# Reviewing a minibinder against an ATPase strand edge

The site on this ATPase poses a double chemical problem. An exposed β-strand edge offers backbone groups that need hydrogen-bond partners, while the surrounding side chains mix aromatic rings, leucines and small hydroxyl groups. A binder has to pair with the strand while accommodating that uneven surface.

Target sequence, possibly a single domain: MATTTKNRFYDYVQENLNKYVEVHSYFSSCPLYGEIIEADSLSITLCSRYIDESNPTLNETYTLYLPLSSIISIRTL

Starting 71-residue minibinder: HSKKKIALASVKFKDKDSNKSLIIFPPLEVDEDISDDKVEKLIKERSKELAKKFGDNYYMKSLNFFFKEIN

Predicted structure:
């Protein structure tokens, strides 16, 4: 819509799709980590994986759906 | 007075068939005097809807929320 206010991180996340980032958010006391696999005007989706080559049953995939409005800071790693 | 507040929620889902986790932080703005039961219902509904984008086999494991005032 013509009256929408774009979040201040919108351009940054679009420019850094598929890059690994560190995100500080109001929703978490710890930094959040992951690759930006999707972003729209309201949110980003981060994906990170833990791989244990010695015991693959311990492998985990974490997907985080995070509103842009909750973001304090983002940086690429 | 239409005073609003933000529900800061985290909802964890697990996939039934794999070792995949999904954490949804649903964007939710609510009226200041909304009941906690209604907020929880809205968080569940919104999070389940968003989780479907990532697969049909996710089930909800946990839900936490608290409030932050806008004004």
């Amino acid at each position: 819509m013509a009256t929408t206010t774009k979040n201040r991180f919108y351009d940054y996340v679009q420019e850094n799709l598929n890059k690994y980032v560190e995100v500080h958010s109001y929703f978490s006391s710890c930094p959040l980590y992951g690759e930006i696999i999707e972003a729209d005007s309201l949110s980003i989706t981060l994906c990170s994986r833990y791989i244990d080559e010695s015991n693959p049953t311990l492998n985990e995939t974490y997907t985080l759906y995070l509103p842009l409005s909750s973001i304090i800071s983002i940086r690429t790693l | 007075h239409s005073k609003k507040k933000i529900a800061l929620a985290s909802v964890k889902f697990k996939d039934k068939d794999s070792n995949k986790s999904l954490i949804i932080f649903p964007p939710l703005e609510v009226d200041e005097d909304i009941s906690d039961d209604k907020v929880e219902k809205l968080i569940k509904e919104r999070s389940k809807e968003l989780a479907k984008k990532f697969g049909d086999n996710y089930y909800m494991k946990s839900l936490n929320f608290f409030f932050k005032e806008i004004n």

All structures and binding outcomes here are computed, and none is measured.

Initially, binder Asn19 and the second-strand residues Ser21, Ile23 and Phe25 form backbone hydrogen bonds with target Thr61, Thr63 and Tyr65. Leu50 and Phe54 in the binder's helix rest against target Tyr65. Every mutation is in the binder, and each mutant is built from and compared with the best design so far.

## Proline 27 to methionine

Following this mutation, the binder is predicted to bind far more strongly. Proline, in the second strand, lies against target Pro67, whereas methionine reaches target Ser69 and Ser70. Binder Phe66 and Lys68 also gain contact with target Phe27 and Tyr26, respectively, suggesting a better fit nearby. Methionine is carried forward.

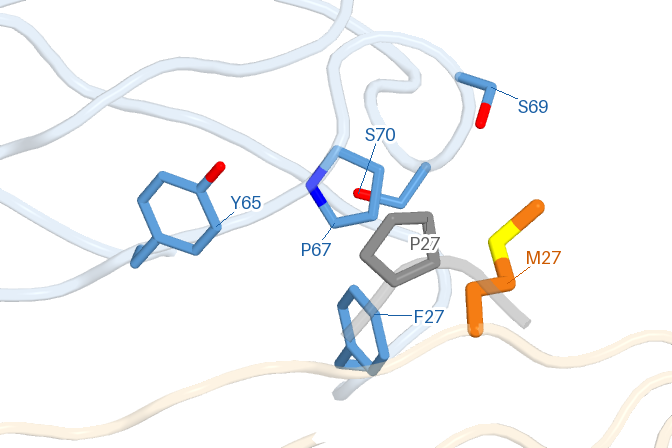
Proline 27 to methionine, with the old side chain gray, the new one orange, and target residues including Pro67, Ser69 and Ser70 blue. Dashes in these pictures mark polar contacts in a single prediction; a bond that most other predictions lack is treated as absent in the text.

## Methionine 27 to leucine

With leucine here, the binder is expected to bind far less tightly. Contact retreats from the target serines to target Pro67, perhaps because branched leucine lacks methionine's reach. Methionine stays.

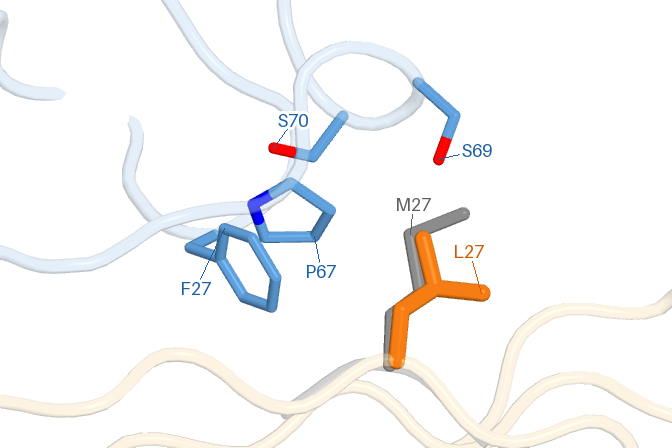
Methionine 27 to leucine beside target Pro67, Ser69 and Ser70.

## Leucine 22 to glutamine

When it comes to this mutation, predicted binding gets much worse. Second-strand leucine rests on target Thr63, but the mutant cannot be placed reliably. Losing nonpolar cover over the paired strands is a possible cause, and leucine remains.

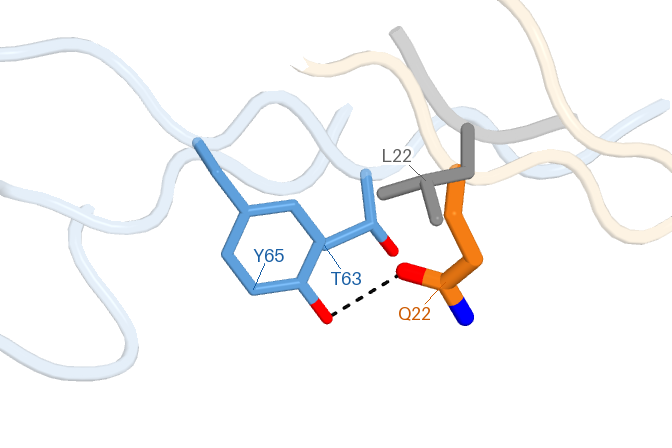
Leucine 22 to glutamine near target Thr63 and Tyr65.

## Leucine 8 to phenylalanine, glutamate 29 to valine, isoleucine 70 to leucine

The computed outcome is a large loss of binding. Beforehand, first-strand Leu8 touches target Tyr26 and Phe27, while binder Glu29 and Ile70 make no lasting target contact. No dependable complex emerges to explain the loss, and the set is dropped.

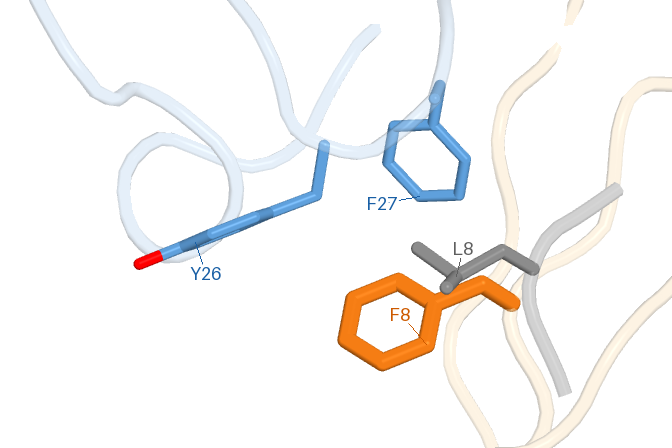
Leucine 8 to phenylalanine beside target Tyr26 and Phe27.

## Alanine 9 to isoleucine, proline 26 to methionine, methionine 27 to glutamine

With these mutations included, the binder is predicted to underperform the best design so far. Binder positions 9 and 26 still only graze the target. Gln27 exchanges the target serines for target Phe27, and binder Phe66 and Lys68 lose their aromatic partners. Removing methionine may contribute, though it is not isolated. None is kept.

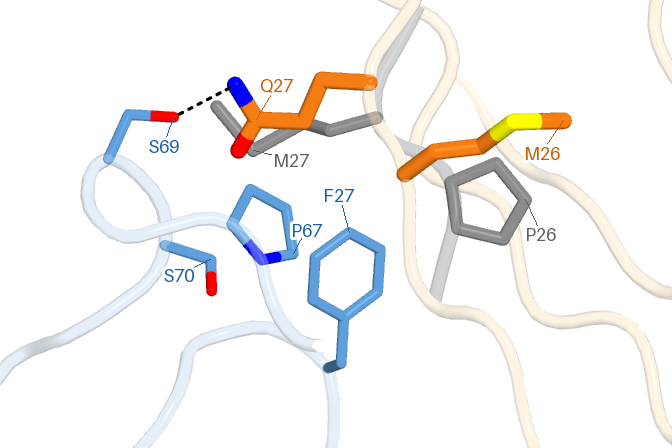
Methionine 27 to glutamine and proline 26 to methionine near target Phe27, Pro67 and Ser70.

## Leucine 8 to phenylalanine, proline 26 to valine, leucine 50 to isoleucine

Following these mutations, the modelled binder binds more strongly. Phe8 keeps target Tyr26 and Phe27 as partners, Ile50 keeps target Tyr65, and Val26 only brushes the surface. Binder Phe25 adds packing against target Tyr65, while binder Lys68 loosens from target Tyr26. Aromatic packing and the strand preference of valine could both help, but the credit cannot be divided. All three are carried forward.

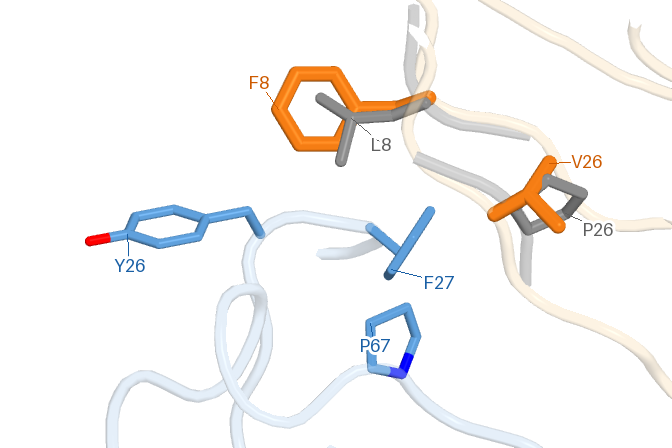
Leucine 8 to phenylalanine and proline 26 to valine near target Tyr26, Phe27 and Pro67.

## Phenylalanine 25 to histidine

After this mutation, the binder is expected to hold the target far less tightly. Phenylalanine nestles among target Phe27, Leu32, Leu64, Tyr65 and Leu66, whereas the histidine mutant has no trustworthy placement. Burying a polar ring there is probably costly, and phenylalanine stays.

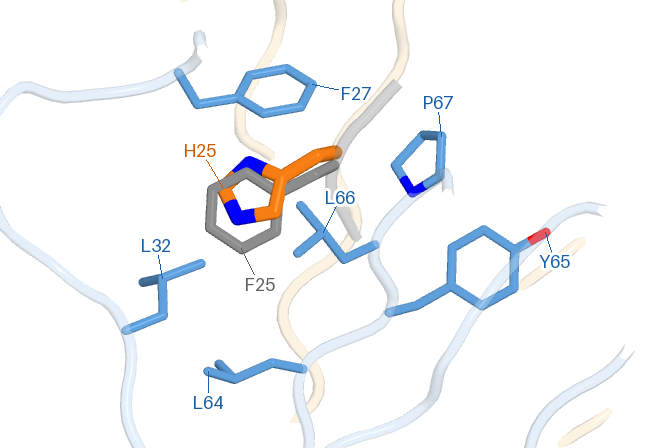
Phenylalanine 25 to histidine, overlaid on the earlier pose, among target Phe27, Leu32, Leu64 and Leu66.

## Phenylalanine 8 to leucine, methionine 27 to proline, lysine 68 to arginine

For this combination, predicted binding gets worse. Leu8 loses target Tyr26, Pro27 trades target Ser70 for Pro67, and third-strand Arg68 remains marginal. Binder Phe66 also leaves target Phe27. Thinner cover of the target's rings may be responsible, and the set is discarded.

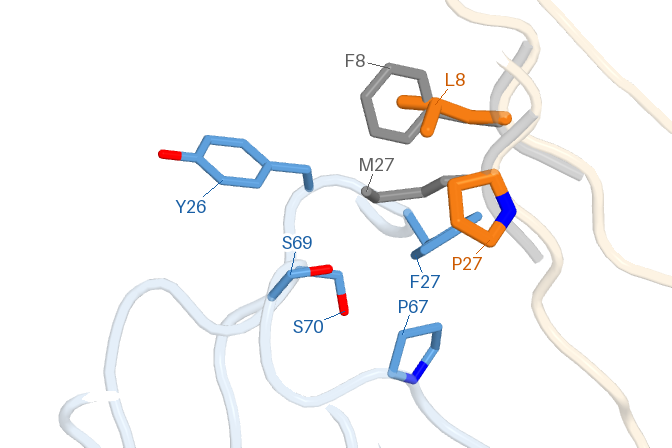
Methionine 27 to proline and phenylalanine 8 to leucine near target Tyr26, Phe27 and Pro67.

## Lysine 68 to arginine

The predicted outcome of arginine alone is no real change in binding. It replaces a glancing contact with a hydrogen bond to the backbone of target Tyr26, where competing water may offset the gain. This points to the other mutations for the preceding loss. Lysine is retained.

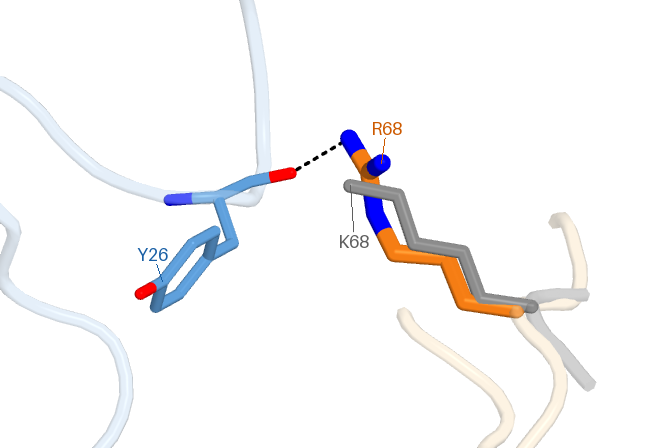
Lysine 68 to arginine beside target Tyr26.

## Phenylalanine 8 to glutamine, alanine 9 to tyrosine, phenylalanine 25 to tyrosine

As long as these mutations are included, the binder is expected to fall far behind. Both phenylalanines previously press against target Phe27, which Ala9 skims. The mutant's position is too uncertain to distinguish harm from polarity or from crowding, and it is set aside.

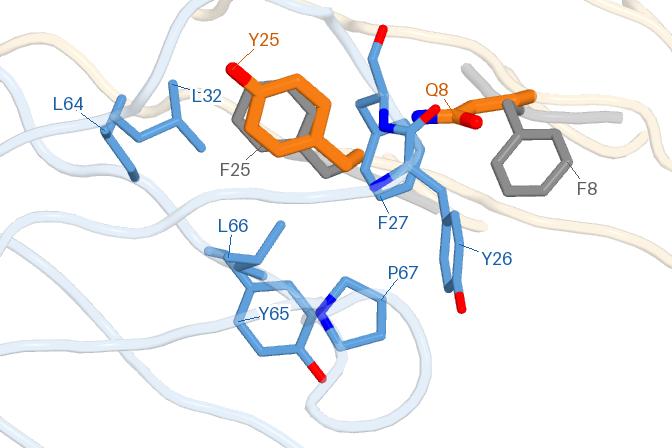
Phenylalanine 25 to tyrosine and phenylalanine 8 to glutamine, overlaid on the earlier pose, near target Tyr26, Phe27 and Leu64.

## Phenylalanine 8 to leucine, methionine 27 to proline, isoleucine 50 to leucine

Following these reversions, the binder is predicted to bind more weakly. Leu8 and Leu50 preserve their predecessors' partners, but Pro27 swaps target Ser70 for Pro67, and binder Phe25 loses packing against target Tyr65. This fits methionine's earlier advantage without isolating it. None is adopted.

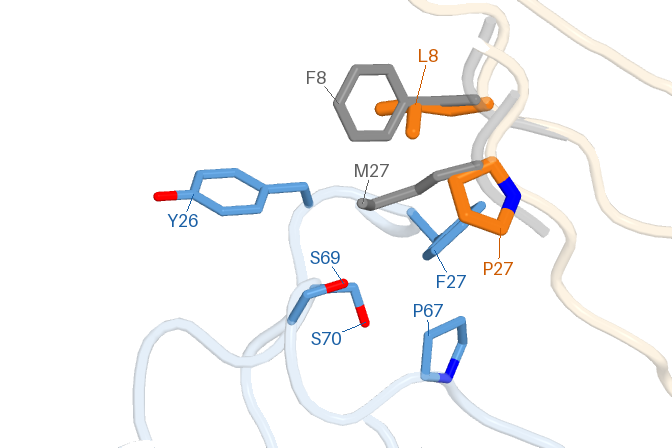
Methionine 27 to proline and phenylalanine 8 to leucine near target Phe27, Pro67 and Ser70.

## Phenylalanine 25 to leucine

With leucine here, the binder is expected to bind about as tightly as before. Packing against target Leu32 and Tyr65 disappears, but the backbone hydrogen bond and contacts with target Phe27, Leu64 and Leu66 survive. Nonpolar bulk apparently suffices without a ring. Phenylalanine stays.

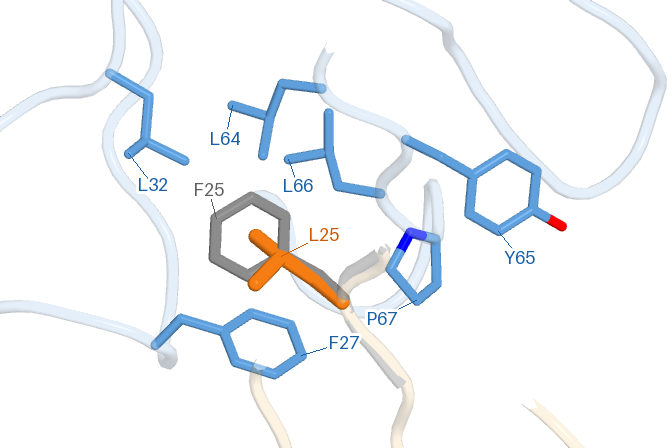
Phenylalanine 25 to leucine among target Phe27, Leu32, Leu64 and Leu66.

## Lysine 68 to methionine

As for this mutation, computed binding stays roughly where it was. The faint contact with target Tyr26 fades, binder Phe66 leaves target Phe27, and binder Asn19 gains a hydrogen bond to the backbone of target Thr57. The positive charge seems dispensable, though lysine remains.

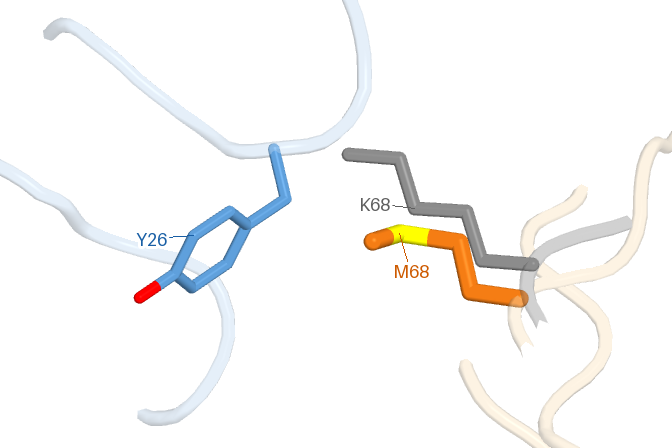
Lysine 68 to methionine near target Tyr26.

## Phenylalanine 8 to lysine

The outcome is a large loss of predicted binding. Lysine keeps target Phe27 but loses Tyr26, while binder Phe25 and Phe66 lose target Leu32 and Phe27, respectively. A charge probably disrupts this nonpolar cluster, and the mutation is dropped.

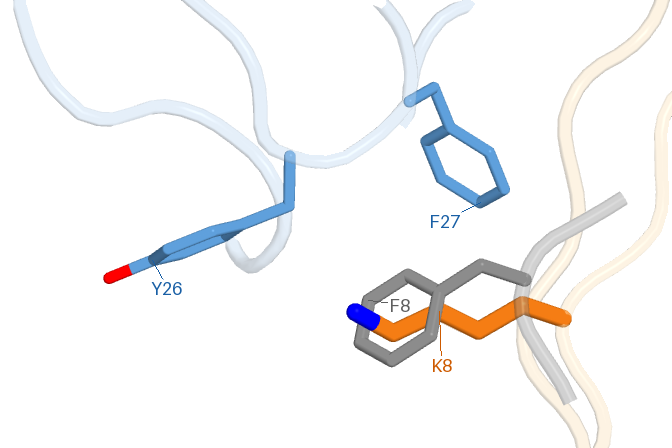
Phenylalanine 8 to lysine beside target Tyr26 and Phe27.

## Alanine 9 to valine, leucine 22 to glutamine, phenylalanine 54 to serine

With this set included, the binder is predicted to trail by a wide margin. Val9 stays peripheral, and Gln22 leaves target Thr63 to hydrogen-bond with Tyr65. Ser54 gives up target Thr45, Thr63 and Tyr65, and binder Ile50 also disengages. Lost helix packing may matter, but Gln22 alone is already very damaging in an earlier design. None is kept.

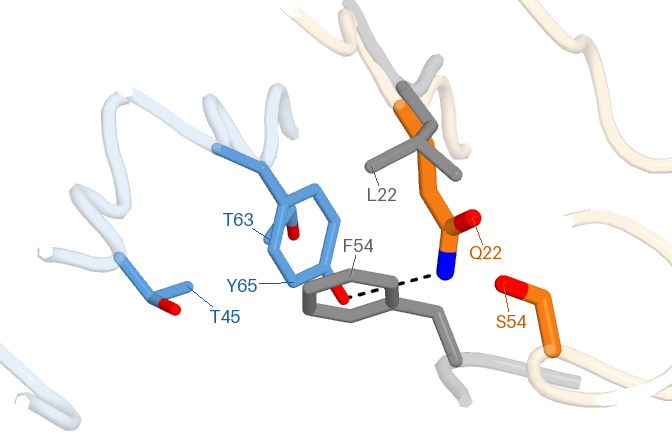
Phenylalanine 54 to serine and leucine 22 to glutamine near target Thr45, Thr63 and Tyr65.

## Phenylalanine 25 to tyrosine

Following this mutation, the modelled binder binds about as strongly as before. Tyrosine preserves all of phenylalanine's contacts, so its hydroxyl appears tolerated. The earlier loss involving Tyr25 therefore more likely reflects Gln8, Tyr9 or the combination. Phenylalanine is retained.

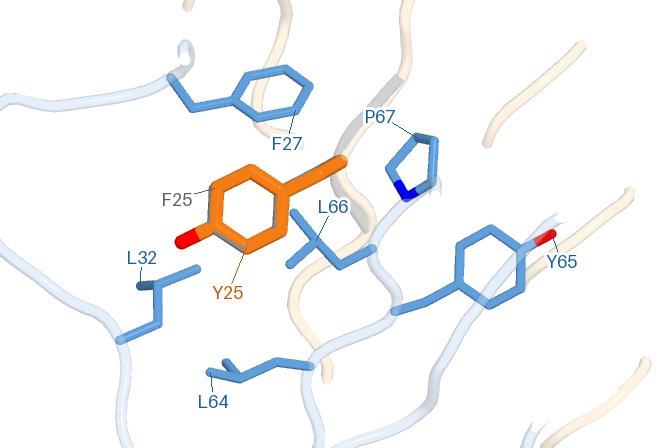
Phenylalanine 25 to tyrosine among target Phe27, Leu32, Leu64 and Leu66.

## Lysine 68 to alanine

After this truncation, the binder is expected to bind about as tightly as the best design so far. Only a light touch on target Tyr26 disappears, again suggesting a peripheral position. Lysine stays.

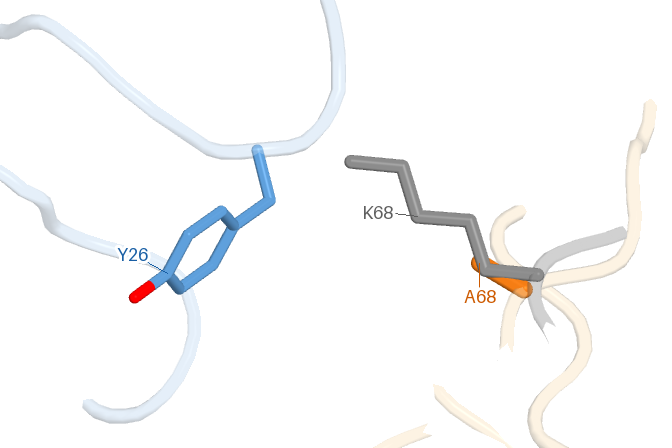
Lysine 68 to alanine near target Tyr26.

## Asparagine 19 to aspartate, leucine 22 to alanine, phenylalanine 25 to leucine

When it comes to these mutations, predicted binding gets worse. The binder's loop residue 19 loses target Asn59, Glu60 and Thr61, and binder Ser21 releases target Thr61 and Tyr62. Ala22 scarcely reaches target Thr63, while Leu25 packs as it does alone. Repulsion between aspartate and target Glu60 may fray the pairing, although alanine's smaller surface could also contribute. The set is dropped.

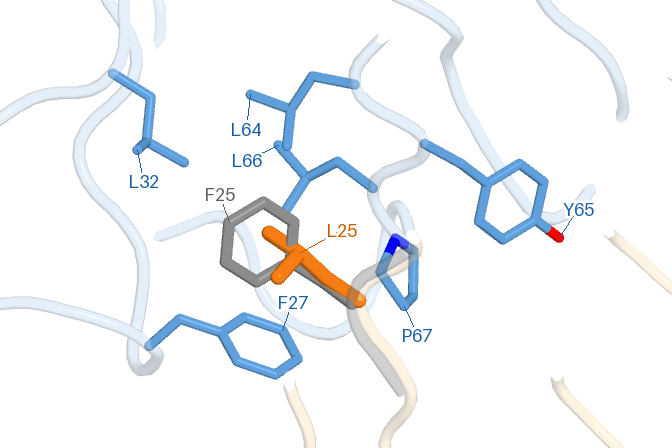
Phenylalanine 25 to leucine near target Phe27, Leu64 and Tyr65.

## The best design and what this target wants

The best design overall carries leucine 8 to phenylalanine, proline 26 to valine, proline 27 to methionine and leucine 50 to isoleucine. It is predicted to bind far better than the start, with a confidently modelled interface.

Final sequence: HSKKKIAFASVKFKDKDSNKSLIIFVMLEVDEDISDDKVEKLIKERSKEIAKKFGDNYYMKSLNFFFKEIN

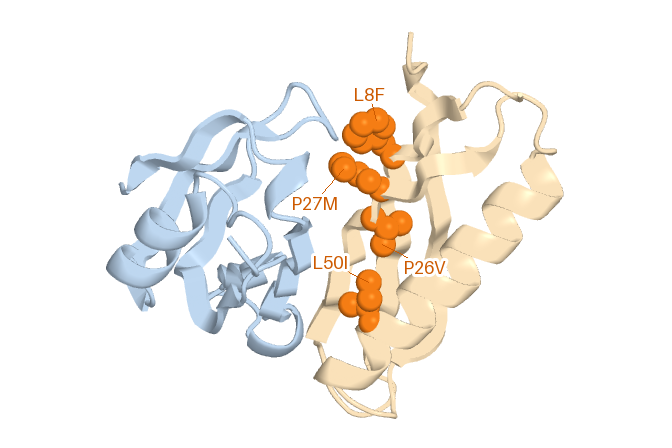
The whole final complex, with the target pale blue, the binder pale orange, and side chains that differ from the start as orange spheres.

The predictions favor backbone pairing from binder positions 19, 21, 23 and 25 to target Thr61, Thr63 and Tyr65, sheltered by the binder's nonpolar Leu22, Ile24, Ile50 and Phe54. At the polar end, target Glu60 forms a salt bridge with binder Lys14 and lies beside the binder's neutral Asn19.

Around target Phe27, they favor phenylalanine at binder position 8, support from binder Phe66, and phenylalanine, tyrosine or leucine at 25. Binder position 27 does best with flexible methionine reaching target Ser70, while 68 tolerates varied side chains. They argue against lysine at 8, glutamine at 22, histidine at 25, and leucine or proline at 27. Aspartate at 19 and serine at 54 also warrant caution, though both appear only alongside other mutations.